# Mutating a minibinder against a Bacteroides HEAT repeat protein

The target is a HEAT repeat domain-containing protein from Bacteroides, or possibly one domain of it.

Target sequence: MENFNYNSVPFNYLHCLNPACSRSSNCLRHLAAQHVPAEVARIMAVNPANYPSEAERCIYFRSTEKQRYAWGISALFDNIPYKKAIYLKREIHDLYPRTTYYRILHQERGLSPAEQERISGLFTQIGIGEAPAFDRYTEEYEWDEQHTPKGCVAP

Starting minibinder: YKIDDLSIKELRAKVLAIIKDGGFDSENQYIFYSLLMKFFTLVYHRTTDPKIIKDIERFHYLLKKVLDKDDKKAEKEMKKLTKKVLKELQ

Folding the sequences together gives this model.
């Protein structure tokens, strides 16, 4: 059983304190609320007046299912023909603002499964059948809505 | 040394040392921004000082503009705000 690290909870993450919620065991907001350490002075929480009448329709629900995040693109092009590697480098660099691109390169910002899929699509687009080989992988909670917006795309 | 094992006082001293060594203007500035993000999130969760709370909220607002748009004006203001918050934590 992996220990929950509360220091991984993002800035201003919305906690849920609803003790009656039937989905609480699978909700990341509830999991975070269960692990608030004594030294944490304040949390942001769902207003109890807004608790849904039906848990299945909760707009705040966030699954505790971990996702496989990729980290680093340093070796991504090692076995790619030169001209294709130049194209891929340019396309990937264009996906992100410069600051975010270098954070990805230095393993300070992970790549979600959706982002990995998008890069895999670029590989397929130019005839590379092998999946992209990122530098390392971890299993992470999906905290996405707090600090991951790309300024270029909104849901 | 994991950042999780350091007290706020120790982390503040580490951040100040990096600034003194030119961390905002080095090739490693993007790693330093990630450290600042983690440090200020840790402080945000632990502080009750309304001035520090407001300034950290502003820091994250500015950092988002830097990360999403490479906003140079926001980046300049963010660097100044970082120094202000470090003084407030003294």
């Amino acid at each position: 059983m992996e220990n929950f690290n509360y220091n991984s909870v993002p800035f201003n993450y919305l906690h849920c304190l609803n003790p009656a919620c039937s989905r609480s065991s699978n909700c990341l907001r509830h999991l975070a609320a269960q692990h608030v350490p004594a030294e944490v002075a304040r949390i942001m929480a769902v207003n109890p007046a807004n608790y849904p009448s039906e848990a299945e329709r909760c707009i705040y629900f966030r699954s505790t299912e971990k996702q496989r995040y990729a980290w680093g693109i340093s070796a991504l092009f090692d076995n790619i023909p030169y001209k294709k590697a130049i194209y891929l480098k340019r396309e990937i660099h264009d996906l992100y603002p410069r600051t975010t691109y270098y954070r990805i390169l230095h393993q300070e910002r992970g790549l979600s499964p959706a982002e990995q899929e998008r890069i895999s699509g670029l590989f397929t687009q130019i005839g590379i059948g092998e999946a992209p080989a990122f530098d390392r992988y971890t299993e992470e909670y999906e905290w996405d809505e707090q600090h991951t917006p790309k300024g270029c795309v909104a849901p | 040394y994991k950042i999780d094992d350091l007290s706020i006082k120790e982390l503040r001293a580490k951040v100040l040392a990096i600034i003194k060594d030119g961390g905002f203007d080095s090739e490693n500035q993007y790693i330093f921004y990630s450290l600042l993000m983690k440090f200020f999130t840790l402080v945000y969760h632990r502080t009750t000082d309304p001035k520090i709370i407001k300034d950290i909220e502003r820091f994250h607002y500015l950092l988002k503009k830097v990360l999403d748009k490479d906003d140079k004006k926001a980046e300049k203001e963010m660097k100044k705000l970082t120094k202000k918050v470090l003084k407030e934590l003294q």

Every structure here is a prediction, and every statement about binding is inferred from those structures rather than measured.

## The end of helix 3 and the face of helix 2

The first variant changes the binder's D to Q at position 68, in helix 3, where D68 only grazes the target's P97 and G151. We'd expect its binding to be on par with that of the starting design, which remains the incumbent, the best design so far. Q68 brushes the target's P97, V153 and P155. Neither side chain engages firmly, which probably explains why removing the charge matters so little.

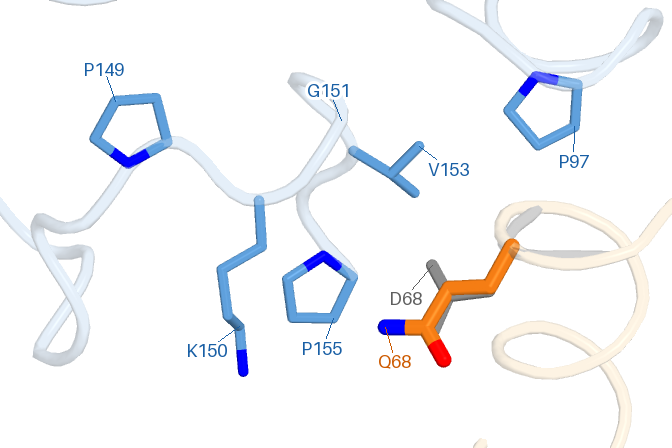
D to Q at position 68 near the target's P97, G151, V153 and P155, with the old side chain gray, the new one orange and target residues blue. In every panel, a dashed line is a polar contact in that particular model; some don't hold up in repeat predictions, and the text doesn't count them.

Next come three mutations in helix 2: I to R at position 31, Y to N at position 44 and H to Q at position 45. I31 rests against the target's H106 and E108. Y44 lies against target F11 and R42, with a backbone hydrogen bond to R42. H45 contacts target Y6, V9 and V40, and its backbone pairs with that of A41.

Once these are introduced, the design becomes a tighter binder in the prediction, and the new incumbent. R31 forms a salt bridge with the target's E108. N44 keeps F11 and the backbone bond while adding a side-chain hydrogen bond to R42. Q45 keeps V40 and pairs its backbone with both A41 and R42. Better polar pairing plausibly drives the gain, though no single mutation can be credited.

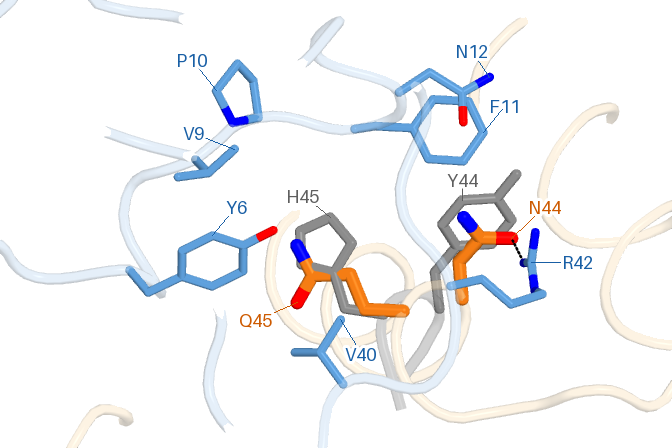
H to Q at position 45 and Y to N at position 44, with target residues including F11, V40 and R42.

The following variant combines D to N at position 4, Y to W at position 30 and N to L at position 44. D4, in the opening loop, hydrogen-bonds to the target's N7; Y30 nestles against target Y102, R103, H106 and E108; N44 holds F11 and R42.

The variant's predicted grip is far looser than before, so the incumbent stays. W30 adds contact with the target's T99, but N4 hardly reaches N7, and L44 cannot make a side-chain hydrogen bond. The binder also loses R31's salt bridge, T41's contact with F11 and T47's backbone bond to R42. The lost polar bonds seem to outweigh the larger ring.

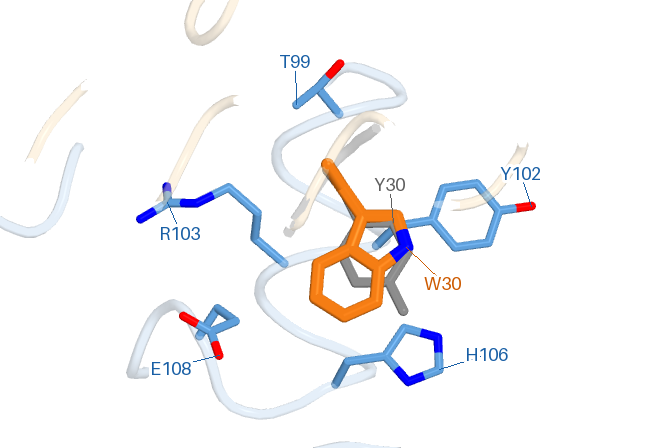
Y to W at position 30, with the target's T99, Y102, R103, H106 and E108.

## Around the target's R103 and F11

Now take S to D at position 34, in helix 2. S34 hydrogen-bonds to the target's R103 and sits against its E108. The mutation is predicted to be unfavorable for binding and is dropped. D34 gains a salt bridge with R103, but also places a negative charge close to E108, and that repulsion likely outweighs the attraction. Between opposite charges, a neutral hydroxyl can suit both neighbors.

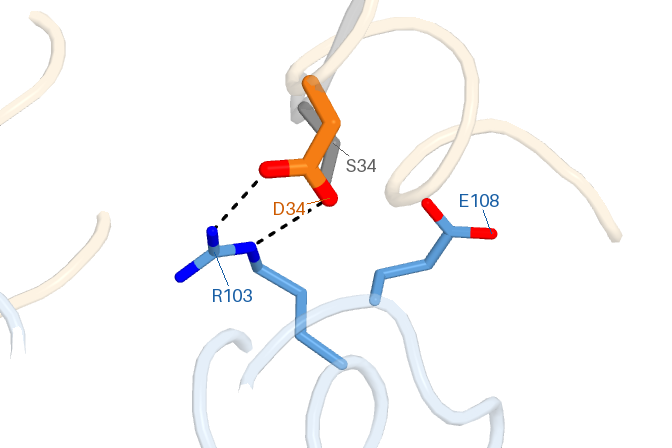
S to D at position 34, with the target's R103 and E108.

In helix 3, E57 leans on the target's F11, and the next mutation is E to K at position 57. By the model's reckoning, this variant is a much weaker binder than the incumbent, which stands. K57 only skims F11, while the binder's M37 moves into contact with the ring. The charge reversal may disturb the helices around F11, but the contacts do not fully explain so large a loss.

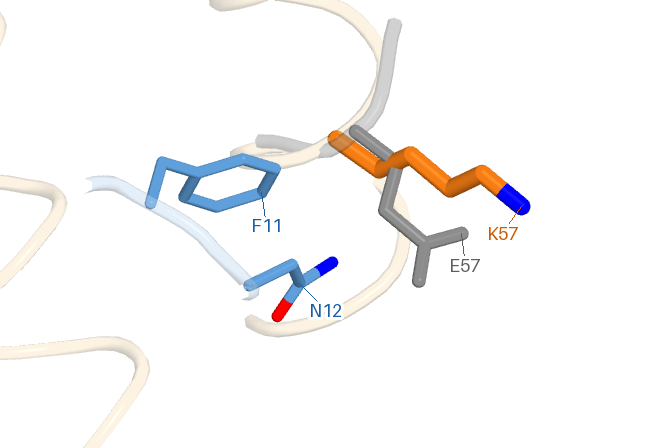
E to K at position 57, with the target's F11 and N12.

## Positions 44 and 67, in combination with others

One variant joins N to I at position 44, K to R at position 69 and K to R at position 72. N44 bonds to the target's R42 through both side chain and backbone, K69 grazes target P97, and K72 has no lasting contact.

For this variant, we'd expect weaker binding than the incumbent's, so it is set aside. The arginines add no contacts. I44 keeps F11 but lacks the side-chain hydrogen bond, and the binder again loses T41's contact with F11 and T47's bond to R42. The resemblance to L44 points toward position 44, without isolating it.

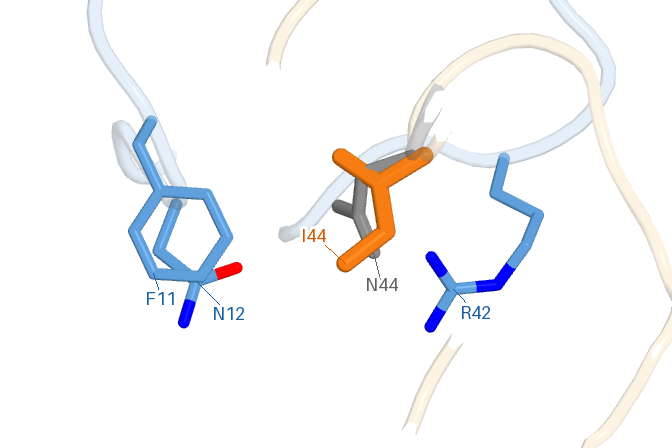
N to I at position 44, with the target's F11, N12 and R42.

Another combines L to A at position 42, L to T at position 67 and D to N at position 68. L42, in helix 2, brushes the target's N7. L67, in helix 3, rests on target T99 and bonds to T100 through its backbone, while D68 grazes P97.

With these in place, the design becomes a weaker binder in the model, and the incumbent holds. A42 loses touch with the target, and N68 stays peripheral. T67 keeps the backbone bond but gives up the fit against T99. Shortening both leucines may remove useful nonpolar surface.

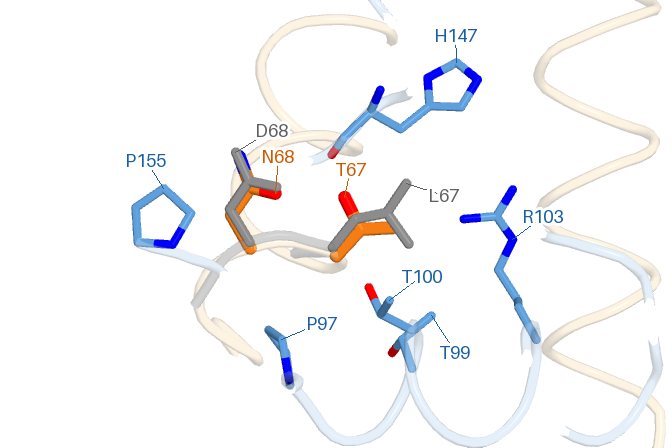
L to T at position 67 and D to N at position 68, with target residues including P97, T99, T100 and H147.

Three aromatic rings arrive together with S to Y at position 34, N to F at position 44 and E to Y at position 75. S34 and N44 hydrogen-bond to the target's R103 and R42 respectively, while E75, in helix 4, just reaches its R98.

This variant's modelled grip is much looser than before, and none of it is kept. Y34 and F44 lie against the two arginines without the former side-chain hydrogen bonds, and Y75 finds no partner. The binder's E57 loses F11, and L67 loses its bond to T100. Bulky rings at these polar sites may keep the helices from seating properly.

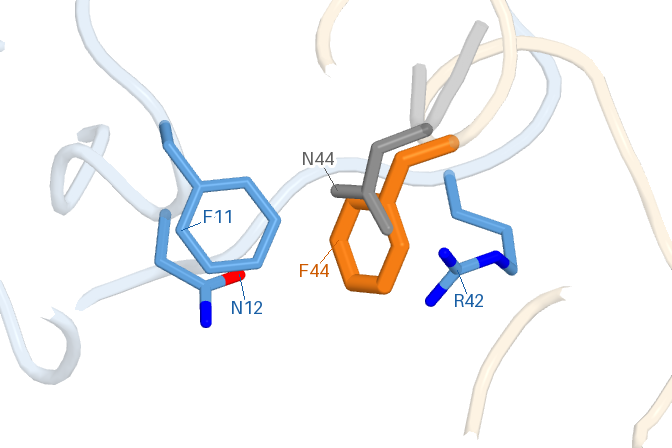
N to F at position 44, with the target's F11, N12 and R42.

## The opening loop and the target's V40 to R42

D to Q at position 4 alters the binder residue that hydrogen-bonds to the target's N7. The prediction shows essentially no effect on binding, so D4 stays. Q4 keeps the hydrogen bond and also lies against N7, suggesting that the negative charge is dispensable here.

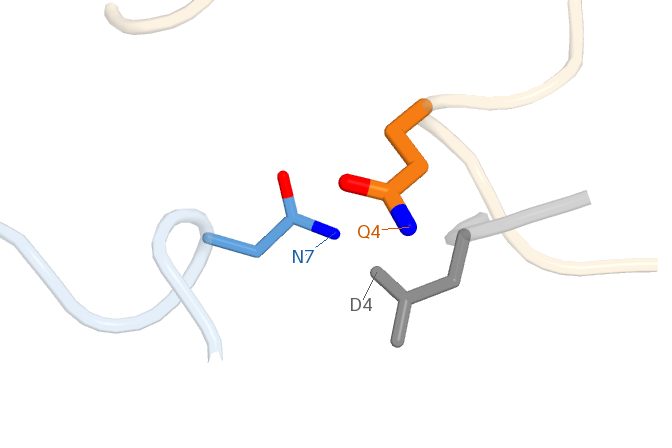
D to Q at position 4 beside the target's N7, with the old binder laid onto the new pose.

I to V at position 53 shortens a helix 3 side chain that rests against the target's R42. As the model sees it, this variant is about as good a binder as the incumbent, which it does not replace. V53 still meets R42, so isoleucine's extra carbon apparently contributes little.

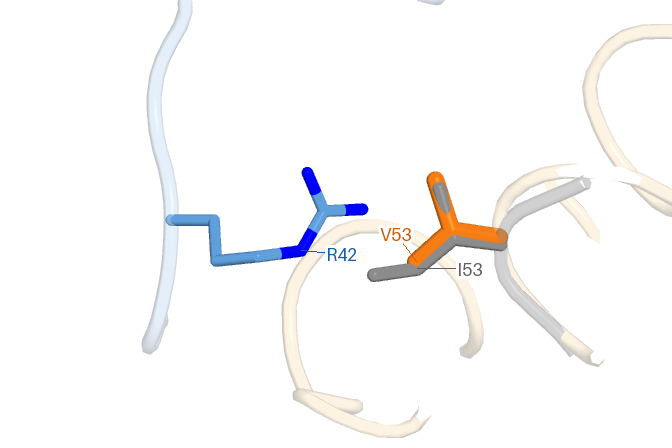
I to V at position 53, with the target's R42.

The next variant carries Q to E at position 45. Q45 contacts the target's V40 and pairs its backbone with A41 and R42. Here we'd expect binding to be far weaker than the incumbent's, and Q45 is retained. The binder adopts a different pose, in which E45 has no stable target contact. Glutamate nearly matches glutamine in shape, so charge is the likely cause: an acid is costly to bury beside V40, and the target's E39 may repel it.

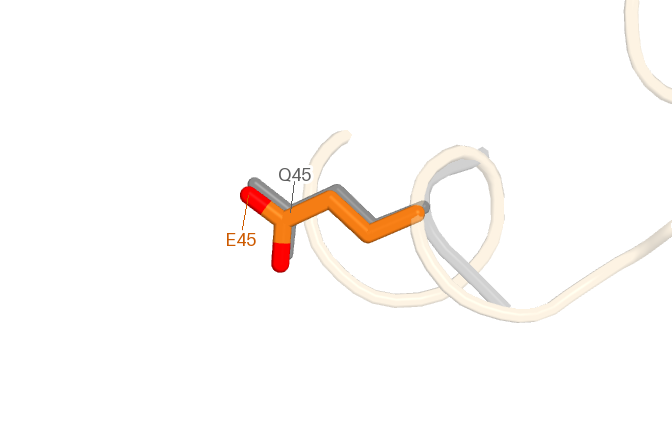
Q to E at position 45, with the old binder laid onto the new pose and no target residue close enough to draw.

## Along helices 2 and 3

Consider Y to K at position 30, T to G at position 47 and L to M at position 67. Y30 spans the target's Y102, R103, H106 and E108. T47, in the loop after helix 2, makes a backbone bond to target R42, and L67 meets T99 and T100.

Once these are made, the design is predicted to bind neither more tightly nor more weakly, leaving the incumbent in place. K30 keeps only H106, and G47 merely grazes A41 and R42. However, M67 adds R103 to leucine's contacts, and the binder's D4 gains bonds to target N5 and S8. Gains may offset losses, or the lost contacts may matter little.

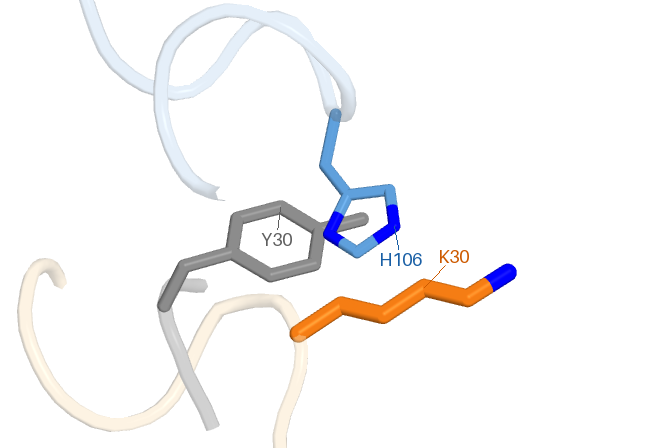
Y to K at position 30 beside the target's H106, with the old binder laid onto the new pose.

Next are L to W at position 42, I to M at position 56 and K to R at position 72. L42 brushes the target's N7, I56 brushes its F11, and K72 has no regular partner. The variant's computed grip is no tighter or looser than before, and the incumbent continues. W42 and M56 touch the same residues just as lightly, and R72 remains unengaged. These marginal positions seem to tolerate substitution.

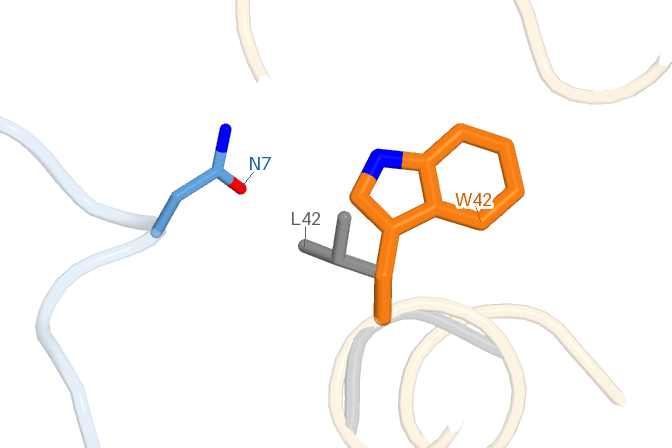
L to W at position 42, with the target's N7.

Another variant brings N to Y at position 44, Q to R at position 45 and L to F at position 67. N44 and Q45 hold the target's F11 and its stretch from V40 to R42, while L67 rests on T99.

The combination is modelled as unfavorable and is discarded. R45 reaches the target's Y6 and bonds to the backbone of V9 and P10, and F67 adds R103. But Y44 lacks asparagine's side-chain bond to R42, and R45 loses the backbone pairing with it. Those bonds may be worth more than the added contacts.

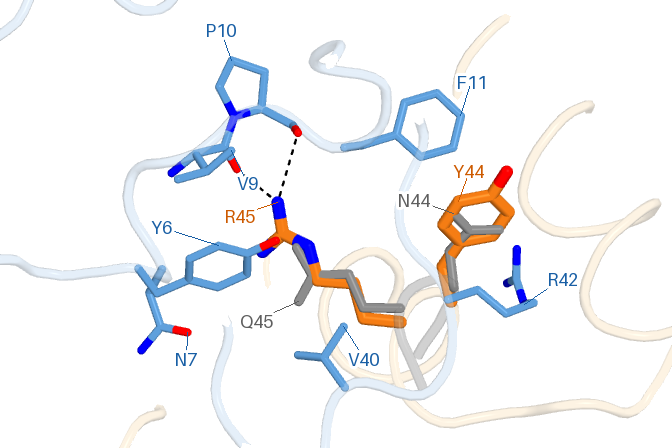
Q to R at position 45 and N to Y at position 44, with target residues including Y6, V9, P10, F11 and R42.

T to V at position 41 swaps a hydroxyl for a methyl group where helix 2 meets the target's F11. By the model's estimate, the variant binds about as well as the incumbent, so T41 stays. V41 lies against F11 just as threonine does, implying that shape matters more here than the hydroxyl.

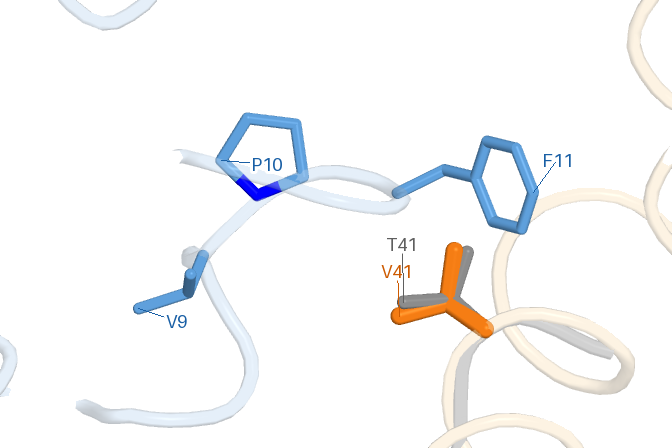
T to V at position 41, with the target's V9, P10 and F11.

## Helix 4

K to E at position 79 reverses the charge of a binder residue with no lasting target contact. For this variant, we'd expect binding to be stronger than the incumbent's, and it takes over. E79 does not engage the target either. Elsewhere, the binder's D4 gains hydrogen bonds to target N5, N7 and S8, while Y30 loses E108. The acid might stabilize the lysine-rich helix or improve long-range electrostatics, but the contacts offer no direct explanation.

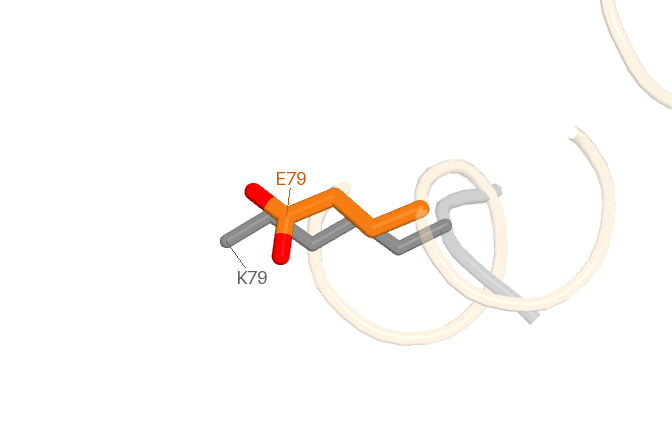
K to E at position 79, with no target residue close enough to draw.

## What the target wants

The best design carries I to R at position 31, Y to N at position 44, H to Q at position 45 and K to E at position 79. It is predicted to bind far better than the starting design, with a confidently modelled interface.

Final minibinder: YKIDDLSIKELRAKVLAIIKDGGFDSENQYRFYSLLMKFFTLVNQRTTDPKIIKDIERFHYLLKKVLDKDDKKAEKEMEKLTKKVLKELQ

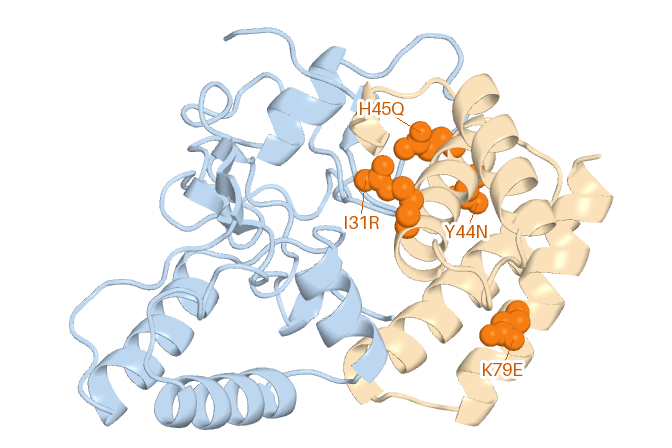
The final complex, with the target pale blue, the binder pale orange and side chains that differ from the start as orange spheres.

Around the target's F11 and E39 to R42, the predictions favor compact, neutral amides at binder positions 44 and 45, supported by R46's salt bridge to E39. Every variant that replaces N44 with a nonpolar or aromatic residue fares worse, though always alongside other mutations. The binder's T41, I56, E57 and H60 surround F11, and valine serves equally well at position 41 or 53.

Along the target's T99 to E108, they favor arginine at binder position 31 opposite E108, a small neutral hydrogen bonder at 34, and leucine or perhaps methionine at 67. Away from the interface, they favor glutamate over lysine at 79.

The clearest things to avoid, according to the predictions, are glutamate at binder position 45, lysine at 57 and aspartate at 34, each of which weakens modelled binding on its own.